Designing a minibinder against the LigA subunit of LigAB

The target is LigA, a subunit of the aromatic-ring opening dioxygenase LigAB, from Alcaligenaceae. Its binding site is mostly helical, with nonpolar and aromatic side chains bordered by charged ones.

The target sequence, which may be one domain of the protein: MRETDVTQFLIDITRGQLKQAYAEDSQQVIAASPLSEAMRAAVREQDIAALWLAGVSPMALLYFARLCGWSMERYYACIGEAELTKADQAGSVSEARREPLQKRR

The starting binder, 81 residues long: NSLEEAIKIARGKIKKLVEKMKKSMEETGFDDPEEGYEQTYFYFLLKLPALKREFKGYDSEEVEKILNEIFEEEYKKVMNQ

Backbone model:
């Protein structure tokens, strides 16, 4: 499944033609989508980290997180941890246990 | 790398990052400039450790200052096109 297909789906349900249908019955909209089952599961479970790691366009993912009711603090923490986990899997020794990112004024 | 070479490499990478965020904002119809800056800076911070690797052997605090200055320059150039 290409990231552009997932990105377009997230745009469609947050800002496009599927917005109302998704609000009324998200399960049906997800089930009818052209996404792979892995990406359907990620959307269904609001797995923001999985969507980020799959390469979803950042602003589309932000809109989806907002649709799911996530705070910006939760969003930033989730993405930051996903990046740290990716670095660990690349063989780097993780030493960052501090808040990895800060909002710039 | 020499400092000059490291700066050139980092500038190219930061430019691409800012361009990617500009494209992402365009394709989603995002139109809040202040939040756009915040999201782009967040993305820059995620990449900051990798960017610092171009500056092996230089003071970490000085490198971060340089990288932040480059980010501000490239952000302004790309977003004001």
């Amino acid at each position: 499944m290409r990231e552009t297909d997932v990105t377009q789906f997230l745009i469609d349900i947050t800002r496009g033609q599927l917005k109302q249908a998704y609000a009324e019955d998200s399960q049906q909209v997800i089930a009818a989508s052209p996404l792979s089952e892995a990406m359907r599961a990620a959307v269904r479970e609001q797995d923001i980290a999985a969507l980020w790691l799959a390469g979803v366009s950042p602003m589309a993912l932000l809109y989806f997180a907002r649709l799911c009711g996530w705070s910006m603090e939760r969003y930033y923490a989730c993405i930051g941890e996903a990046e740290l986990t990716k670095a660990d899997q690349a063989g780097s020794v993780s030493e960052a246990r501090r808040e990895p990112l800060q909002k710039r004024r | 790398n020499s400092l000059e070479e490291a700066i050139k490499i980092a500038r190219g990478k930061i430019k691409k990052l800012v361009e990617k965020m500009k494209k992402s904002m365009e394709e989603t119809g995002f139109d809040d400039p202040e939040e756009g800056y915040e999201q782009t800076y967040f993305y820059f911070l995620l990449k900051l450790p990798a960017l610092k690797r171009e500056f092996k052997g230089y003071d970490s605090e000085e490198v971060e200052k340089i990288l932040n200055e480059i980010f501000e320059e490239e952000y302004k150039k790309v977003m004001n096109q």

Every structure and outcome here is a computed prediction, not a measurement.

At the start, the binder's first helix lies against target S57, P58 and M59, while its second runs across target W52, Y76 and I79. Each new design makes one or two swaps in the baseline, meaning the best design so far.

Is the F30V and Q39L design predicted to retain less affinity than the baseline? Yes, it retains less. Valine at 30, in the loop after the first helix, still touches target M59 and Y63. Leucine at 39, on the second helix, rests against target Y76 but cannot make glutamine's hydrogen bond to it, and it loses target L62. The missing bond is a plausible cost, though either swap could be responsible.

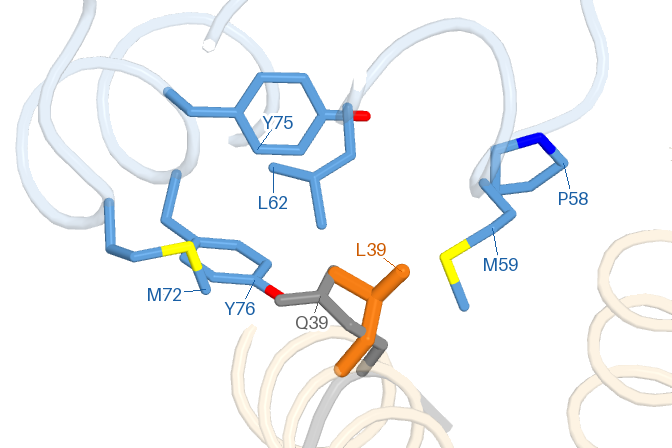
Q39L beside target M59, L62 and Y76, with the old side chain in gray, the new one in orange and target residues in blue. Throughout, dashed lines are the polar contacts of just the one model drawn; only those that persist from model to model count as bonds in the text.

Is L46W predicted to improve on the baseline? No, it is a large step backward. On the second helix, leucine meets target W52 and E83. Tryptophan adds target Y76, I79 and G80, but the binder shifts and its Q39 loses the hydrogen bond to target Y76. The bulky ring may gain its contacts at the expense of the surrounding fit.

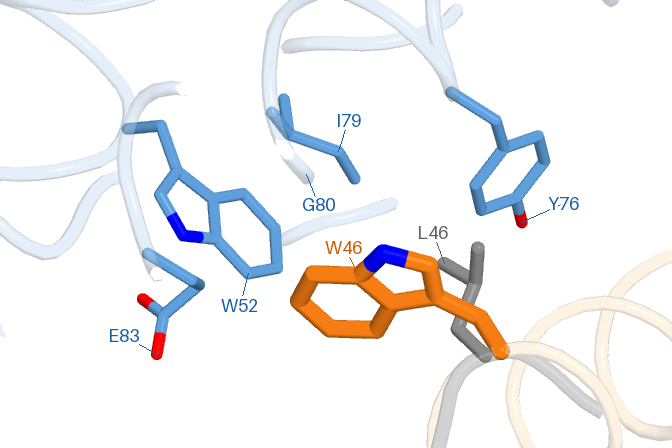
L46W among target W52, Y76, I79 and E83, with the old binder laid onto the new pose.

Does S24M strengthen, weaken or preserve predicted binding? It weakens it greatly, by this estimate. This first-helix serine hydrogen bonds to target S57 and the backbone of target M59. With methionine, the binder cannot be placed reliably, so there are no new contacts to read. A longer side chain without a hydroxyl probably suits this polar spot poorly.

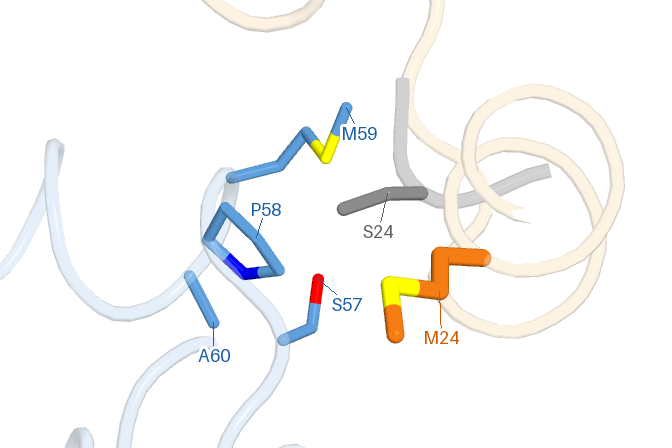
S24M beside target S57, P58, M59 and A60.

Is the E38V design a weaker or stronger predicted partner? Apparently neither, so the baseline stays. Glutamate on the second helix leans on target K103, whereas valine finds no lasting partner, and the binder trades a few contacts elsewhere as it moves. That contact with target K103 seems dispensable.

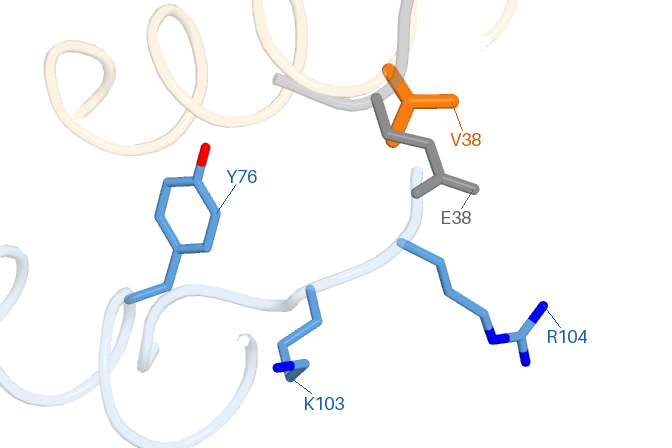
E38V with target Y76, K103 and R104.

Do L45F and L46R together leave less predicted affinity than the baseline has? Yes, they leave less. On the second helix, position 45 moves from target L101 and Q102 to R98, E99 and P100. Arginine at 46 keeps target E83 and adds G80 but loses W52. Giving up nonpolar packing there may hurt, although the two swaps cannot be separated.

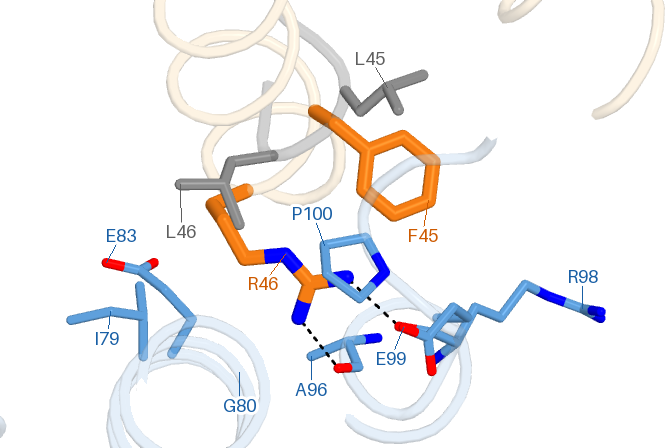
L45F and L46R with target G80, E83, R98, E99 and P100.

Would S24T with E72K be an improvement in the prediction? No, it is a major setback, and no trustworthy binding arrangement emerges. Binder position 72, on the third helix, has no stable target contact in the baseline, so suspicion falls on position 24 and its hydrogen bonds. Threonine keeps a hydroxyl but adds a methyl group. Together with the methionine result, this suggests little room for anything larger than serine.

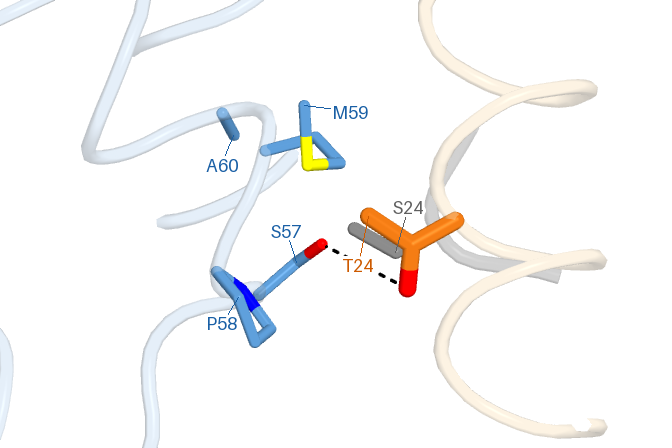
S24T next to target S57, P58, M59 and A60.

What is the best estimate for E35Y with E38W: stronger, weaker or unchanged binding? Weaker, as computed. On the second helix, E35 forms a salt bridge with target R66, while tyrosine only grazes target R66 and M72. Tryptophan at 38 loses target K103. Since E38V sheds that same contact harmlessly, the lost charge pair is the likelier cause, though tryptophan's bulk could also matter.

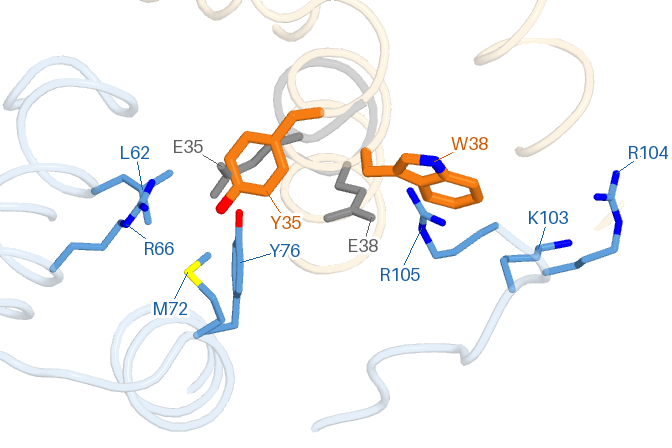
E35Y and E38W with target R66, M72, Y76 and K103.

Do M21E and Y43I make a weaker or stronger partner? Much weaker, the prediction suggests. The first-helix methionine covers target P58 and M59, but glutamate reaches only P58. Isoleucine at 43, on the second helix, still touches target W52, while binder Q39 switches its hydrogen bond from target Y76 to Y75. A charge against a nonpolar patch and the loss of an aromatic ring could both contribute.

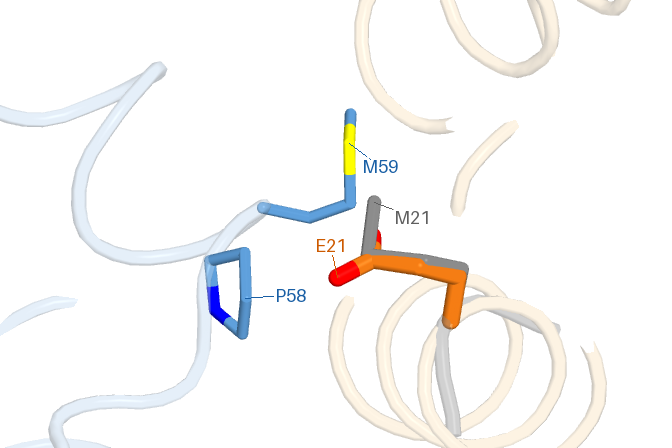
M21E beside target P58 and M59.

Is the E38S and E72T design expected to hold less affinity than the baseline? Yes, it holds less. Serine loses target K103, and binder position 72 has no regular partner before or after. Valine at 38 loses the same contact without penalty, so the contacts do not explain this drop.

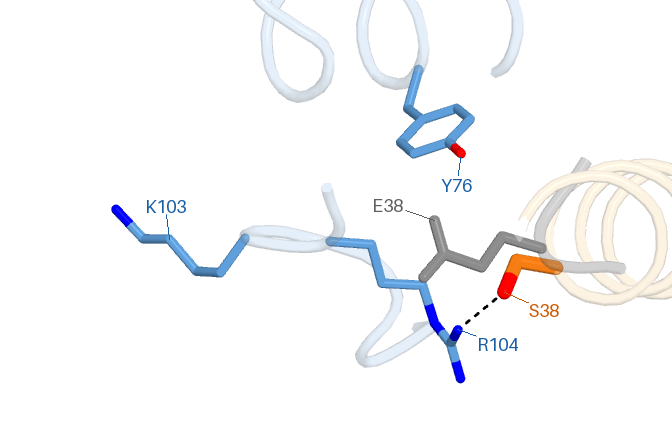
E38S with target Y76, K103 and R104.

Is F42I with E72K a predicted improvement? No, it is roughly equal, and neither swap is kept. The second-helix phenylalanine lies against target Y76 and I79, while isoleucine keeps only Y76, so the ring appears unnecessary. Lysine at binder position 72 makes no lasting contact, and its apparent tolerance here adds to the case against S24T earlier.

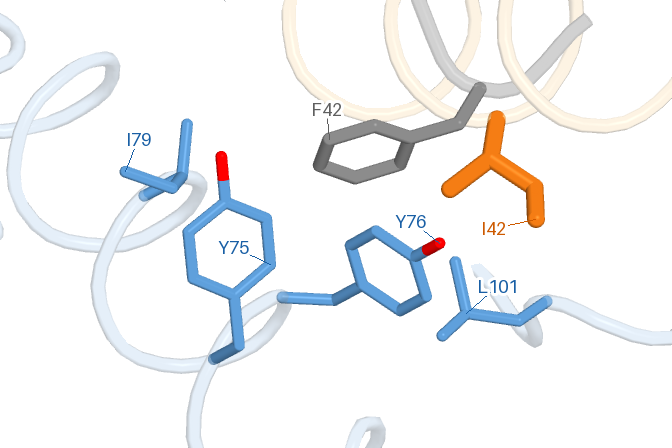
F42I near target Y75, Y76, I79 and L101.

Does K47L strengthen, weaken or preserve modelled binding? It strengthens it, by this estimate, and this design becomes the baseline. The second-helix lysine sits close to target K86, putting two positive charges together. Leucine has no consistent target contact, so relief of that repulsion is a likely explanation. Elsewhere, binder K20 meets target P58 and binder Y43 gains a hydrogen bond to target Y75, while binder L46 loses target W52 and E83.

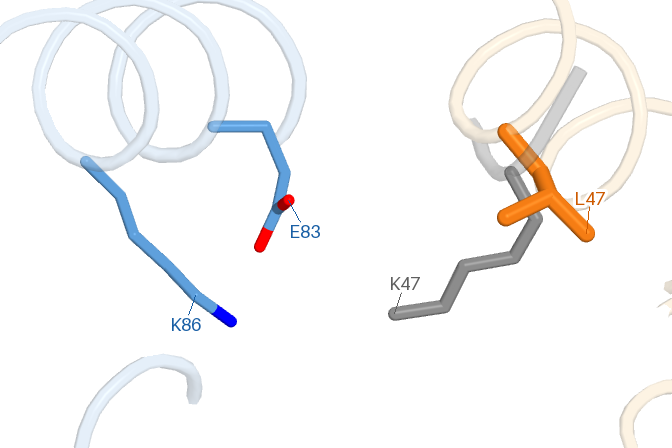
K47L with target E83 and K86.

Is the M25F design a weaker or stronger predicted partner? Far weaker, it appears. Both side chains touch target M59 from the first helix, but with phenylalanine the binder shifts, parting its F30 from target Y63 and its F42 from target I79 while gaining other contacts. A rigid ring may fit less well than flexible methionine, though the contacts hardly explain so large a loss.

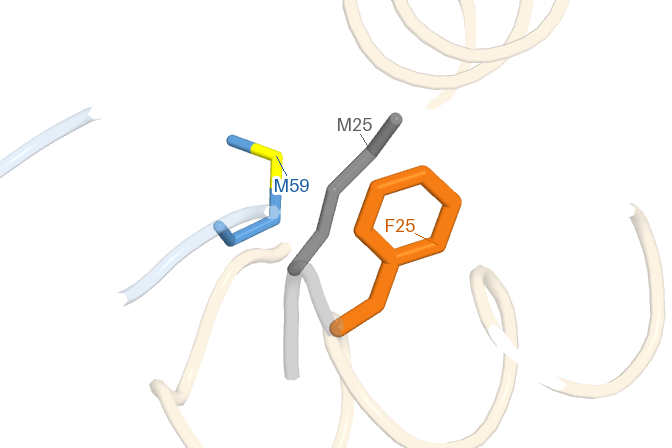
M25F beside target M59.

Does the F42R and A50I design retain less predicted affinity than the baseline? No, it holds more, and both second-helix swaps join K47L. Arginine keeps target Y76 and lets go of I79. Where alanine has no stable partner, isoleucine reaches target E83, L84 and A87. Binder Y43 also gains a hydrogen bond to the backbone of target P58. The extended packing at 50 is an attractive explanation, but neither swap is tested alone.

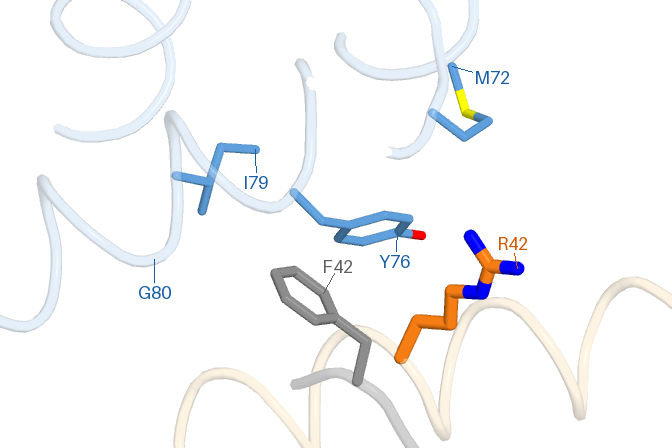
F42R among target M72, Y76, I79 and G80.

Are M21K and L46M predicted to improve on this baseline? No, they are a large step backward. In the baseline, binder M21 covers target P58 and M59, and binder L46 now sits on target Y76, I79 and G80. The new design's placement is too uncertain to assign contacts. Both designs with a charge at 21 fare badly, which hints at a nonpolar preference, though each carries a second swap.

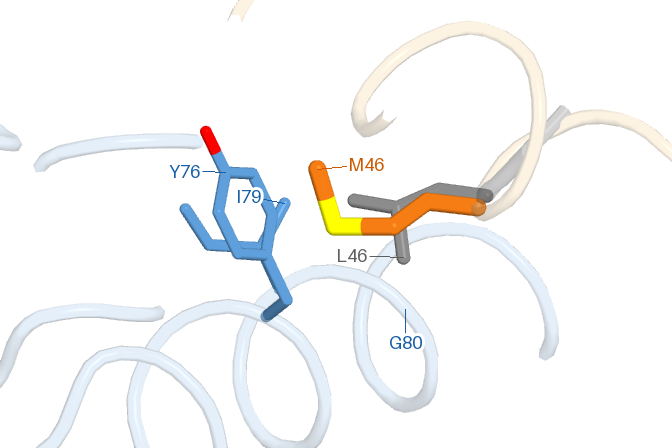
L46M near target Y76, I79 and G80, with the variant laid onto the earlier design's pose.

Would K56P strengthen, weaken or preserve binding? It preserves it, by the computed estimate, and the baseline stays. Neither lysine nor proline engages the target steadily from this binder loop, which seems able to accept proline's restricted backbone.

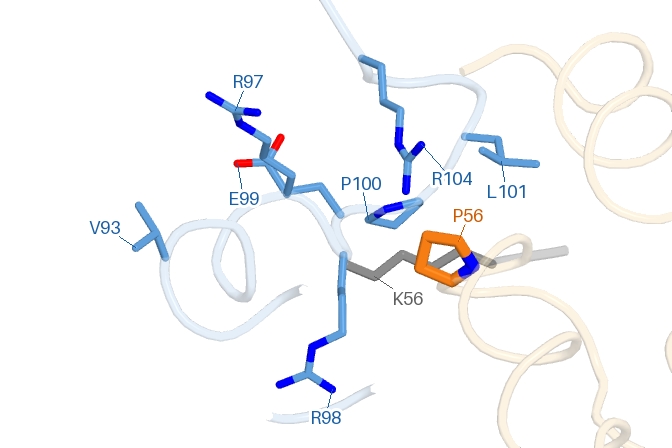
K56P with target R97, R98, E99 and P100.

Do Q39H and N80G make a weaker or stronger predicted partner? Apparently neither, so they are not carried forward. Histidine keeps glutamine's contact with target L62 and its hydrogen bond to target Y76, and adds target M59. Binder position 80, on the third helix, stays unengaged. Binder E35 loses its salt bridge to target R66, so that pairing may be helpful without being essential.

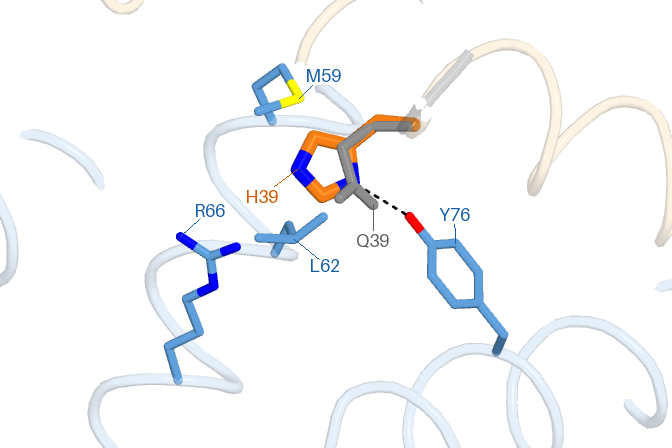
Q39H among target M59, L62, R66 and Y76.

Is the E26K and F30L design predicted to retain less affinity than the baseline? No, it holds more, and both swaps are kept. Position 26, on the first helix, has no lasting target contact with either charge. In the loop, leucine at 30 touches target M59 just as phenylalanine does. Altered charge or an easier fit could help, but the contacts leave the gain unexplained.

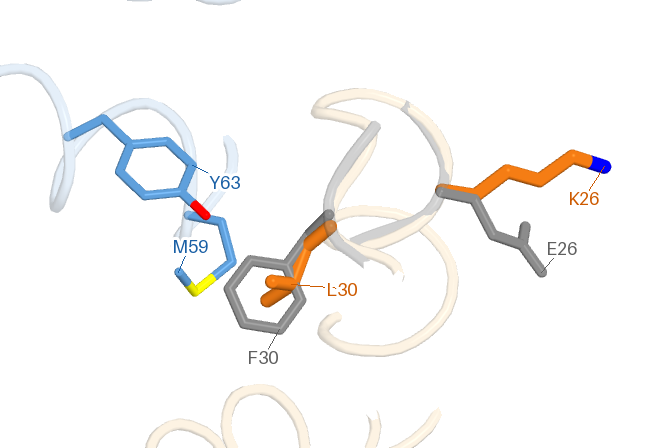
F30L and E26K with target M59 and Y63.

The best design overall carries E26K, F30L, F42R, K47L and A50I. It is predicted to bind far better than the starting design, and its interface is modelled with confidence.

Its sequence: NSLEEAIKIARGKIKKLVEKMKKSMKETGLDDPEEGYEQTYRYFLLLLPILKREFKGYDSEEVEKILNEIFEEEYKKVMNQ

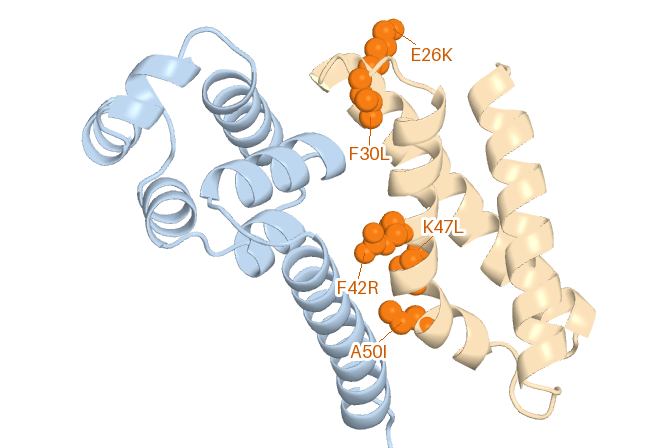
The whole final complex, with the target in pale blue, the binder in pale orange and side chains that differ from the start as orange spheres.

So what does this target want from a binder? On the first helix, the predictions favor a close fit around target S57, P58 and M59: a small, hydrogen-bonding serine at 24, nonpolar methionine at 21, and methionine over phenylalanine at 25. Binder E27 also bonds to target S57, and binder T28 nestles against target I11, M59, A60 and Y63, though neither is varied here. Leucine serves at loop position 30.

On the second helix, they favor glutamine or histidine at 39 to hydrogen bond with target Y76, and an acid at 35 facing target R66 probably helps. Tyrosine at 43 supplies both aromatic packing and hydrogen bonds, to target Y75 and the P58 backbone. Medium-sized nonpolar side chains, leucine at 46 and isoleucine at 50, follow the target from Y76 to A87, and binder R53 pairs with target D88. Position 42 appears to accept varied side chains that keep touching target Y76.

The predictions argue against enlarging binder position 24, adding bulky rings at 25 or 46, or leaving a positive charge at 47 near target K86. More tentatively, because those swaps come in pairs, they also disfavor a charge at binder position 21 and a side chain at 39 that cannot hydrogen bond.